Mutating a minibinder against an Armillaria LysM domain-containing protein

The target is a LysM domain-containing protein from Armillaria.

Target sequence: MTKDSRVLTREGSTEYEEDTSGKHVRNSNCARKHTVVAGDNCNDISAAFNVSTFQLAHVNPAIDALCNNLQIGQVLCLGITGQDCNQTEIVMSGDSCSGIALANDIGLATLLVNNRNVNSACSNLLLDTVLCVAANIIPYT

Starting minibinder, 76 residues: SSAREFLATPEGSALFKRLRKPFVRQYMRAVEANGGRELDFEALARRYLAGVDLSDDVRREILRGFVRIYDRFMAQ

Backbone model:
Amino acid sequence: MTKDSRVLTREGSTEYEEDTSGKHVRNSNCARKHTVVAGDNCNDISAAFNVSTFQLAHVNPAIDALCNNLQIGQVLCLGITGQDCNQTEIVMSGDSCSGIALANDIGLATLLVNNRNVNSACSNLLLDTVLCVAANIIPYT
Amino acid sequence: SSAREFLATPEGSALFKRLRKPFVRQYMRAVEANGGRELDFEALARRYLAGVDLSDDVRREILRGFVRIYDRFMAQ
Repeated sequence: MTKDSRVLTREGSTEYEEDTSGKHVRNSNCARKHTVVAGDNCNDISAAFNVSTFQLAHVNPAIDALCNNLQIGQVLCLGITGQDCNQTEIVMSGDSCSGIALANDIGLATLLVNNRNVNSACSNLLLDTVLCVAANIIPYT
Repeated sequence: SSAREFLATPEGSALFKRLRKPFVRQYMRAVEANGGRELDFEALARRYLAGVDLSDDVRREILRGFVRIYDRFMAQ
């Protein structure tokens, strides 16, 4: 059995800071949108709208790494047509990358390629992170 | 068979996934408690499914599906 790191608990943060340029978002068809309301944070948006933590940050490069700069009324893209994973799972206590992959009948490599905020050792998997569990590789650009 | 056909429907697929996820979580926790060493996945799946209110033919097809997914995962 493939072994990986246990879930780490840290509210509202992501380990993956690489973003796409703002031009990437401007040059693509946004398939789904959300207007920020009072009390929103990135994990709650990700969970409520089935958008992975990685994808939300990837398609909205203006969001800072800790999701501290959301403004009420800001319109977020939740996914770009052709690059939109809508099969997600919320990380729970005791989860591991290999366990999530097995539970969703997907390859571990596919899980990691689709969730680039998670390192290959799965040592930075945080509680309440939302993962894309699609069986196909999402062609994020 | 009618069990296989049921499991191919949206309702049957949802049932399959609803049973698979908690079982896999339990299995993975048991493996960790066993020092990371593999356990008999099929035997544990069979025991788990025996406690679920299912017809015998649906139970057998779900078990077959669990084992097929596990074998595929372990072959990677």

Every structure and every effect on binding described here comes from computational prediction, not from laboratory measurement.

For the binder mutation Pro22Met, the predicted outcome is a gain of affinity over the starting design. Position 22 lies in helix 2, and neither residue keeps a steady contact with the target, so contacts do not explain the gain. Proline lacks a backbone amide hydrogen and disrupts helices, so methionine may steady the helix for its neighbours. This mutant becomes the template, the best design so far, on which new mutations are made.

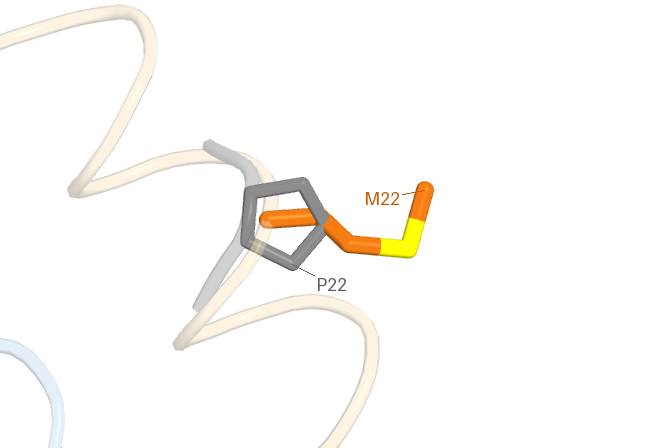
Pro22Met, with the old side chain in gray and the new one in orange; target residues, blue in the close-ups, are too distant to be drawn here. In every panel, a dashed line is a polar contact in that particular model; the text follows the consensus of the predictions, so the two can differ.

Arg25Lys with Ile69Thr gives a predicted improvement on the template. In helix 2, Arg25 forms salt bridges with the target's Glu89 and Asp95 and rests against its Met92, whereas Lys25 keeps only the bridge to Asp95. In helix 4, Ile69 and Thr69 both touch the target's Asp105. A smaller, more polar residue may suit that charged neighbour, but this mutant cannot separate the two mutations. Both enter the template.

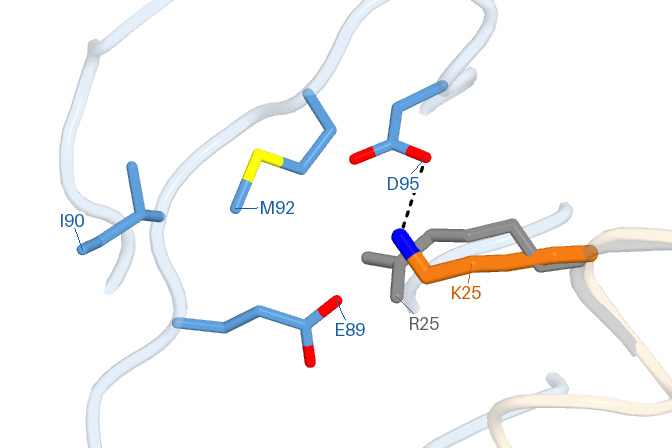
Arg25Lys beside the target's Glu89, Ile90, Met92 and Asp95.

Following Lys21Ala, Val24Arg, Lys25Leu and Gln76Arg, the target is expected to be bound far worse than by the template. The mutant cannot be placed reliably on the target, so its contacts are unknown. In the template, Lys21 and Lys25 pair with the target's Glu89 and Asp95, while Val24 sits against its Gly99, Leu102 and Ala103. Gln76, at the binder's C-terminus, touches the target's Gly107 and hydrogen-bonds to the backbone of Leu108. Removing those salt bridges while putting a long, charged side chain on a nonpolar patch is plausibly costly, though no single mutation can be blamed. The template is unchanged.

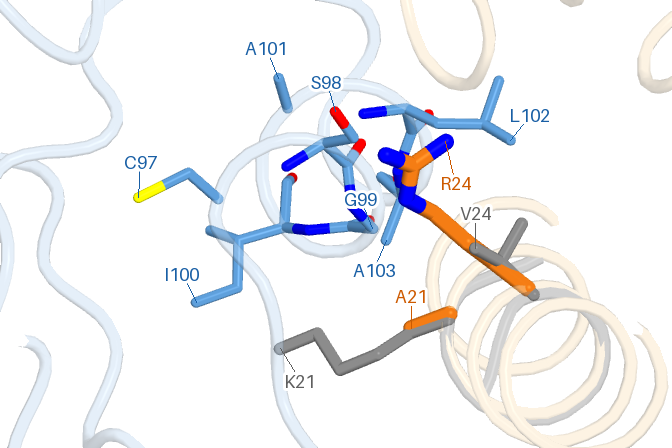
Val24Arg and Lys21Ala, laid onto the template's pose, with target residues Cys97 to Ala103.

The mutant carrying Arg20His, Lys21Tyr, Val24Phe and Gln76Leu shows a steep decline from the template in modelled affinity. Again no dependable pose emerges. In the template, Arg20 of helix 2 hydrogen-bonds to the backbone of the target's Ala103 and pairs with its Asp105, a job for which histidine is shorter and mostly uncharged. Tyr21 cannot form a salt bridge, the side chain of Leu76 cannot hydrogen-bond, and Phe24 may be too bulky for the space valine fills. Any of these could contribute, and none is kept.

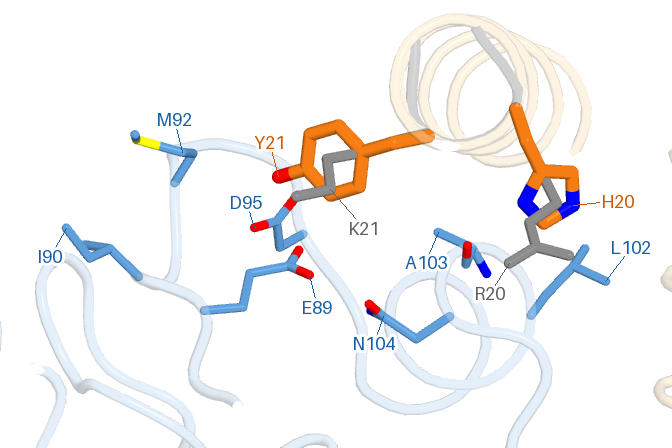
Lys21Tyr and Arg20His, laid onto the template's pose, with target residues including Glu89, Asp95, Ala103 and Asn104.

After Phe73Val, the binder is predicted to show a large loss in affinity relative to the template. From helix 4, Phe73 lies against Ser98, Ala101 and Leu102 on a helix of the target. Val73 still reaches Ala101 and Leu102 and also touches Asp105, but it loses Ser98. Both side chains are hydrophobic, so the likely difference is size and shape: the ring covers a surface that valine cannot. Phe73 stays.

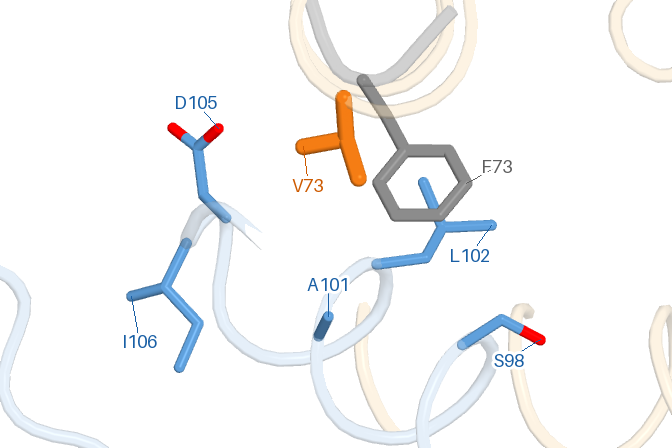
Phe73Val with the target's Ser98, Ala101, Leu102, Asp105 and Ile106.

With Lys25Arg, computed binding comes out about equal to that of the template. The restored arginine keeps the salt bridge to the target's Asp95 and regains contact with Glu89 and Met92, so more contacts need not mean a better prediction. Since the two basic residues perform alike here, the earlier gain from Arg25Lys with Ile69Thr probably comes from position 69. The template keeps Lys25.

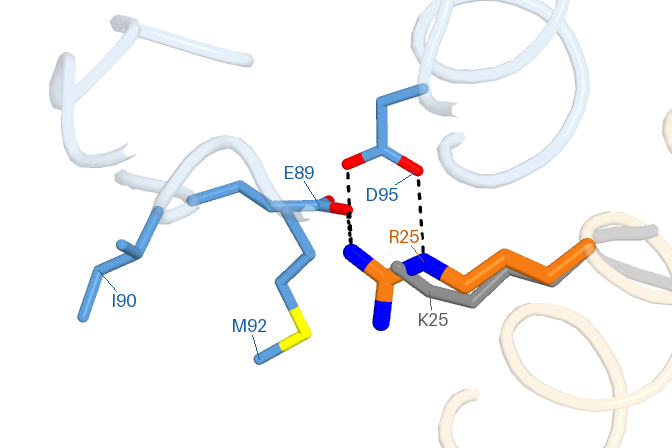
Lys25Arg among the target's Glu89, Ile90, Met92 and Asp95.

For Met28Gln, the prediction is a loss of affinity. Both residues lean from helix 2 onto the target's Gly99, so the contact partner does not change. Glycine has no side chain and leaves a shallow surface that flexible, nonpolar methionine can cover. Glutamine is similar in length, but its amide may give up water there without finding a hydrogen-bond partner. Met28 is retained.

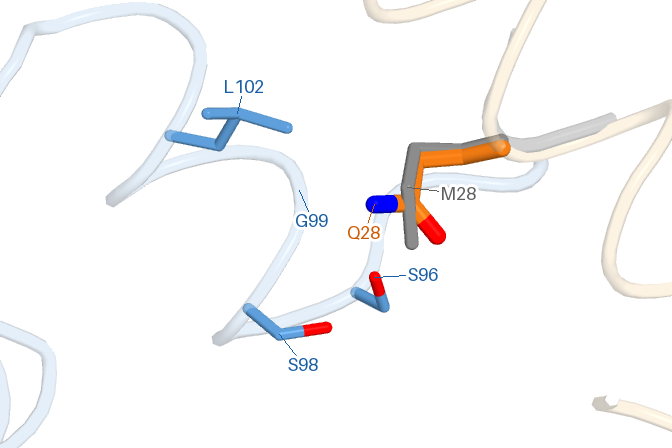
Met28Gln near the target's Ser96, Ser98, Gly99 and Leu102.

Combining Arg20Leu, Lys21Arg, Lys25His and Arg29Leu, all in helix 2, gives a predicted regression from the template. Leu20 touches the target's Ala103 but loses the hydrogen bond to its backbone and the salt bridge to Asp105. Arg21 keeps the bridge to the target's Glu89, adds another to Asp95 and bonds to the backbone of Ile90. His25 trades the salt bridge with Asp95 for a hydrogen bond and nestles against that residue, Met92 and Gly94. Leu29 meets the target's Gly94, where Arg29 only grazes Ser93. Losing positive charge beside an acidic surface may outweigh the new contacts, but the individual effects cannot be separated. The mutant is set aside.

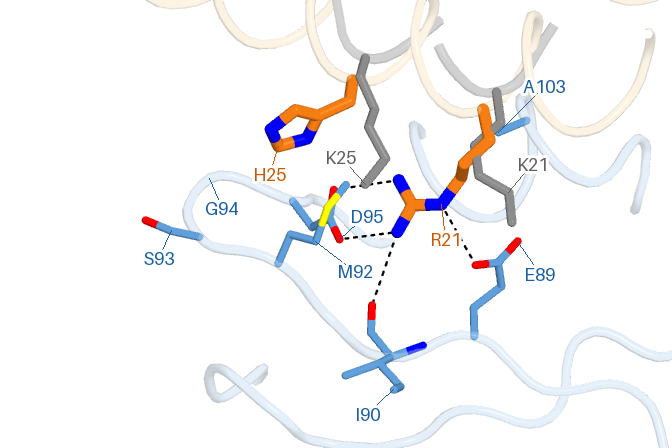
Lys21Arg and Lys25His with target residues including Glu89, Ile90, Met92, Gly94 and Asp95.

Following Lys25Arg and Arg46Glu, the target should be bound about as well as by the template, according to the prediction. Arg25 again pairs with the target's Glu89 and Asp95 and lies against Met92. Position 46, in helix 3, has no lasting contact with the target as either residue, which probably explains why reversing its charge is tolerated. Neither mutation is adopted.

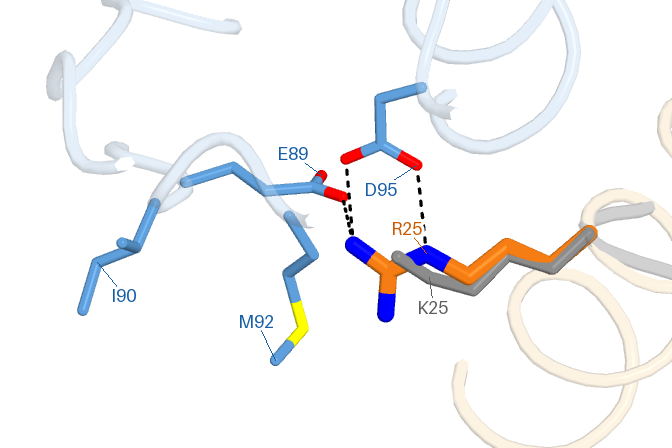
Lys25Arg, from the mutant also carrying Arg46Glu, with the target's Glu89, Ile90, Met92 and Asp95.

Arg68Glu brings no real departure from the template in modelled affinity. Although position 68 is in helix 4, next to the contacting Thr69, neither arginine nor glutamate engages the target steadily. Adjacent residues in a helix point about a hundred degrees apart, so a neighbour in sequence need not share the interface. The template remains as it is.

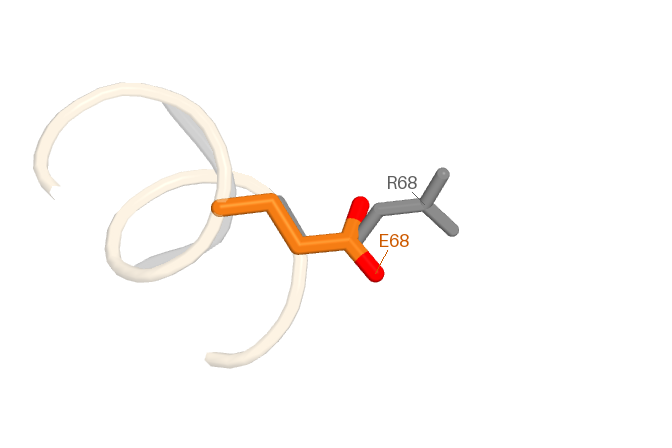
Arg68Glu, with no target residue near enough to be drawn.

After Phe41Gly and Arg72Leu, the binder shows a large predicted loss in affinity relative to the template. Its position on the target becomes uncertain. In the template, Arg72 of helix 4 forms a salt bridge with the target's Asp105, which leucine cannot do. Phe41 of helix 3 only brushes the target's Leu102, but swapping a large ring for glycine could weaken the binder's own fold. Either or both may be responsible, and both are discarded.

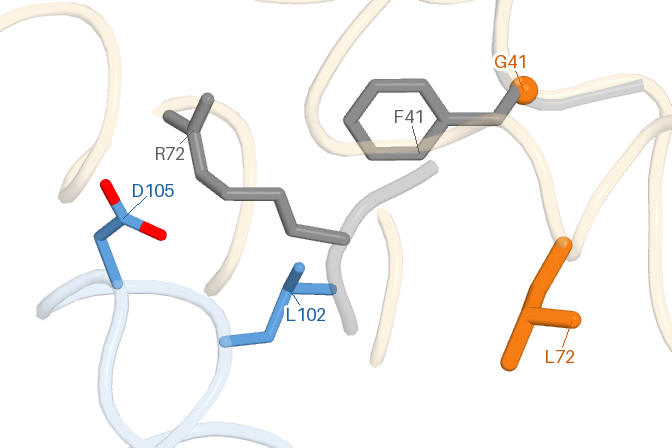
Arg72Leu and Phe41Gly, laid onto the template's pose, with the target's Leu102 and Asp105.

With Lys25Arg and Leu44Phe, predicted binding is roughly level with the template. Arg25 once more adds the target's Glu89 and Met92 to the pairing with Asp95. Neither Leu44 nor Phe44, in helix 3, holds a contact with the target, and the binder appears to accommodate the larger hydrophobic residue. The template is unchanged.

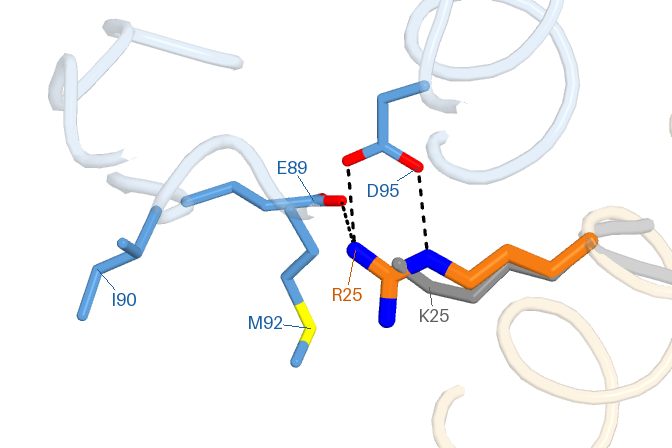
Lys25Arg, from the mutant also carrying Leu44Phe, with the target's Glu89, Ile90, Met92 and Asp95.

For Lys25Arg with Thr69Ala, the predicted outcome is essentially no change in affinity. Arg25 pairs with the target's Asp95 and touches Met92, while Ala69 meets Asp105 as threonine does. Elsewhere, the binder's Lys21 gains contact with the target's Ala103, and Met28 with its Ser98. Since alanine serves about as well, the threonine hydroxyl seems dispensable, and its apparent advantage over isoleucine may lie in having less nonpolar bulk beside an aspartate. The template keeps Lys25 and Thr69.

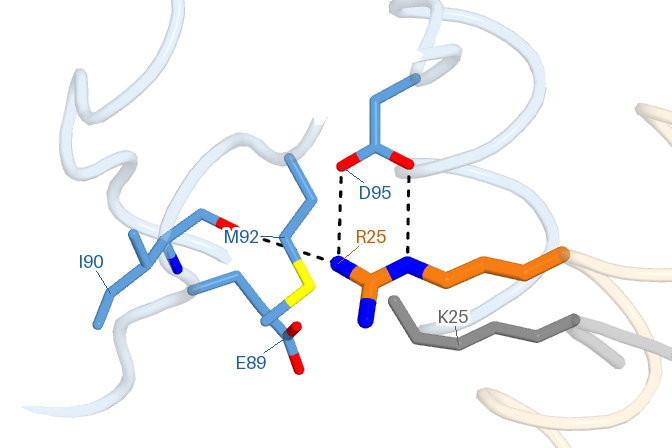
Lys25Arg, from the mutant also carrying Thr69Ala, with the target's Glu89, Ile90, Met92 and Asp95.

Arg29Ala leaves the binder's computed hold on the target about the same as the template's. Arg29 makes only glancing contact with the target's Ser93, and Ala29 makes no steady contact at all. This peripheral position therefore seems to contribute little, which suggests that the loss in the mutant containing Arg29Leu does not stem from removing this arginine. Arg29 stays.

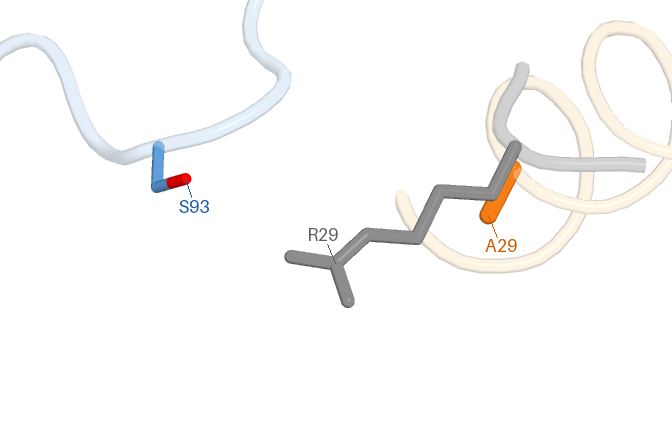
Arg29Ala beside the target's Ser93.

Following Lys21Leu, Lys25Arg, Tyr48Phe and Arg68Glu, the target is expected to be bound better than by the template. Leu21 gives up the salt bridge with the target's Glu89 and rests against that residue instead. Arg25 keeps the bridge to the target's Asp95, lies on Met92 and now hydrogen-bonds to the backbone of Ile90. Positions 48, in helix 3, and 68 have no steady target contact before or after. Lys25Arg and Arg68Glu each change little alone, which points to Lys21Leu, Tyr48Phe or the combination, without settling which. All four mutations enter the template.

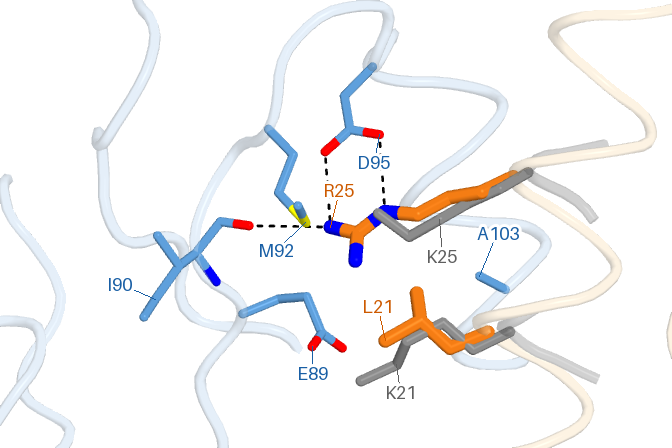
Lys25Arg and Lys21Leu with the target's Glu89, Ile90, Met92, Asp95 and Ala103.

Arg72Gln produces a decline from the new template in predicted affinity. Arg72 forms a salt bridge with the target's Asp105, whereas the shorter, neutral Gln72 scarcely reaches it. Polarity alone is apparently not enough, and the position seems to need charge and reach. This agrees with the loss seen in the mutant containing Arg72Leu. Arg72 is retained.

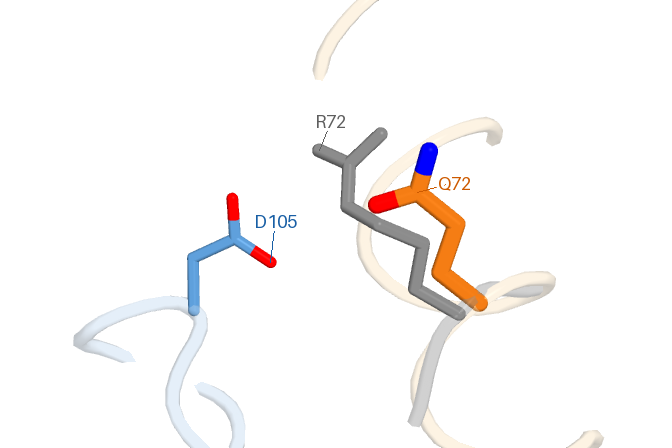
Arg72Gln beside the target's Asp105.

The best design overall is the template carrying Lys21Leu, Pro22Met, Tyr48Phe, Arg68Glu and Ile69Thr, with position 25 back to its original arginine. It is predicted to bind far better than the starting design, and its interface is modelled with confidence.

Final sequence: SSAREFLATPEGSALFKRLRLMFVRQYMRAVEANGGRELDFEALARRFLAGVDLSDDVRREILRGFVETYDRFMAQ

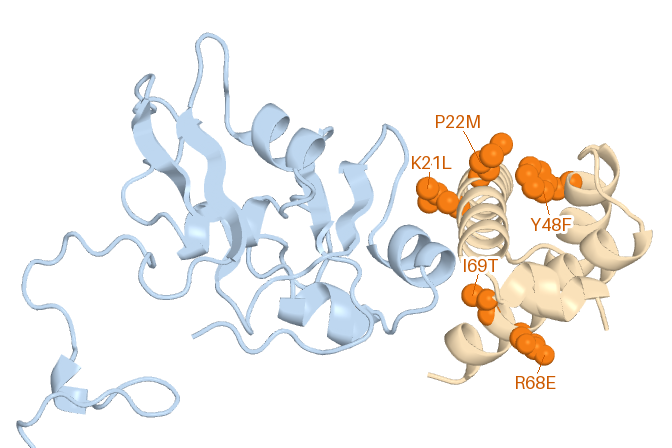
The final complex, with the target in pale blue, the binder in pale orange and the side chains that differ from the start as orange spheres.

Against this target, the predictions favor a nonpolar centre, presented by binder helices 2 and 4, that covers the target's helix from Ser98 to Ala103. Position 73 calls for a large side chain such as phenylalanine, and position 28 for a nonpolar one such as methionine over the target's Gly99. The binder's Val24 and Tyr70 complete the cover on the target's Leu102, although neither is tested alone.

Around that centre, the predictions favor positive charges facing the target's aspartates: Arg72 toward Asp105, arginine or lysine at position 25 toward Asp95, and probably Arg20, which reaches Asp105 and the backbone of Ala103. Position 69 suits a small residue such as threonine or alanine. Position 21 can do without a charge, since leucine sits against the target's Glu89 in the best design. The binder's Gln76 hydrogen-bonds to the backbone of the target's Leu108, though its separate value is unknown, and positions 29, 44, 46 and 68 tolerate the changes tried.

The predictions argue against proline at position 22, shrinking Phe73, putting glutamine in place of Met28 and neutralizing Arg72. Less certainly, because the evidence comes from combined mutations, they also argue against bulky or charged residues at position 24, glycine at position 41 and stripping the positive charges from positions 20 and 25.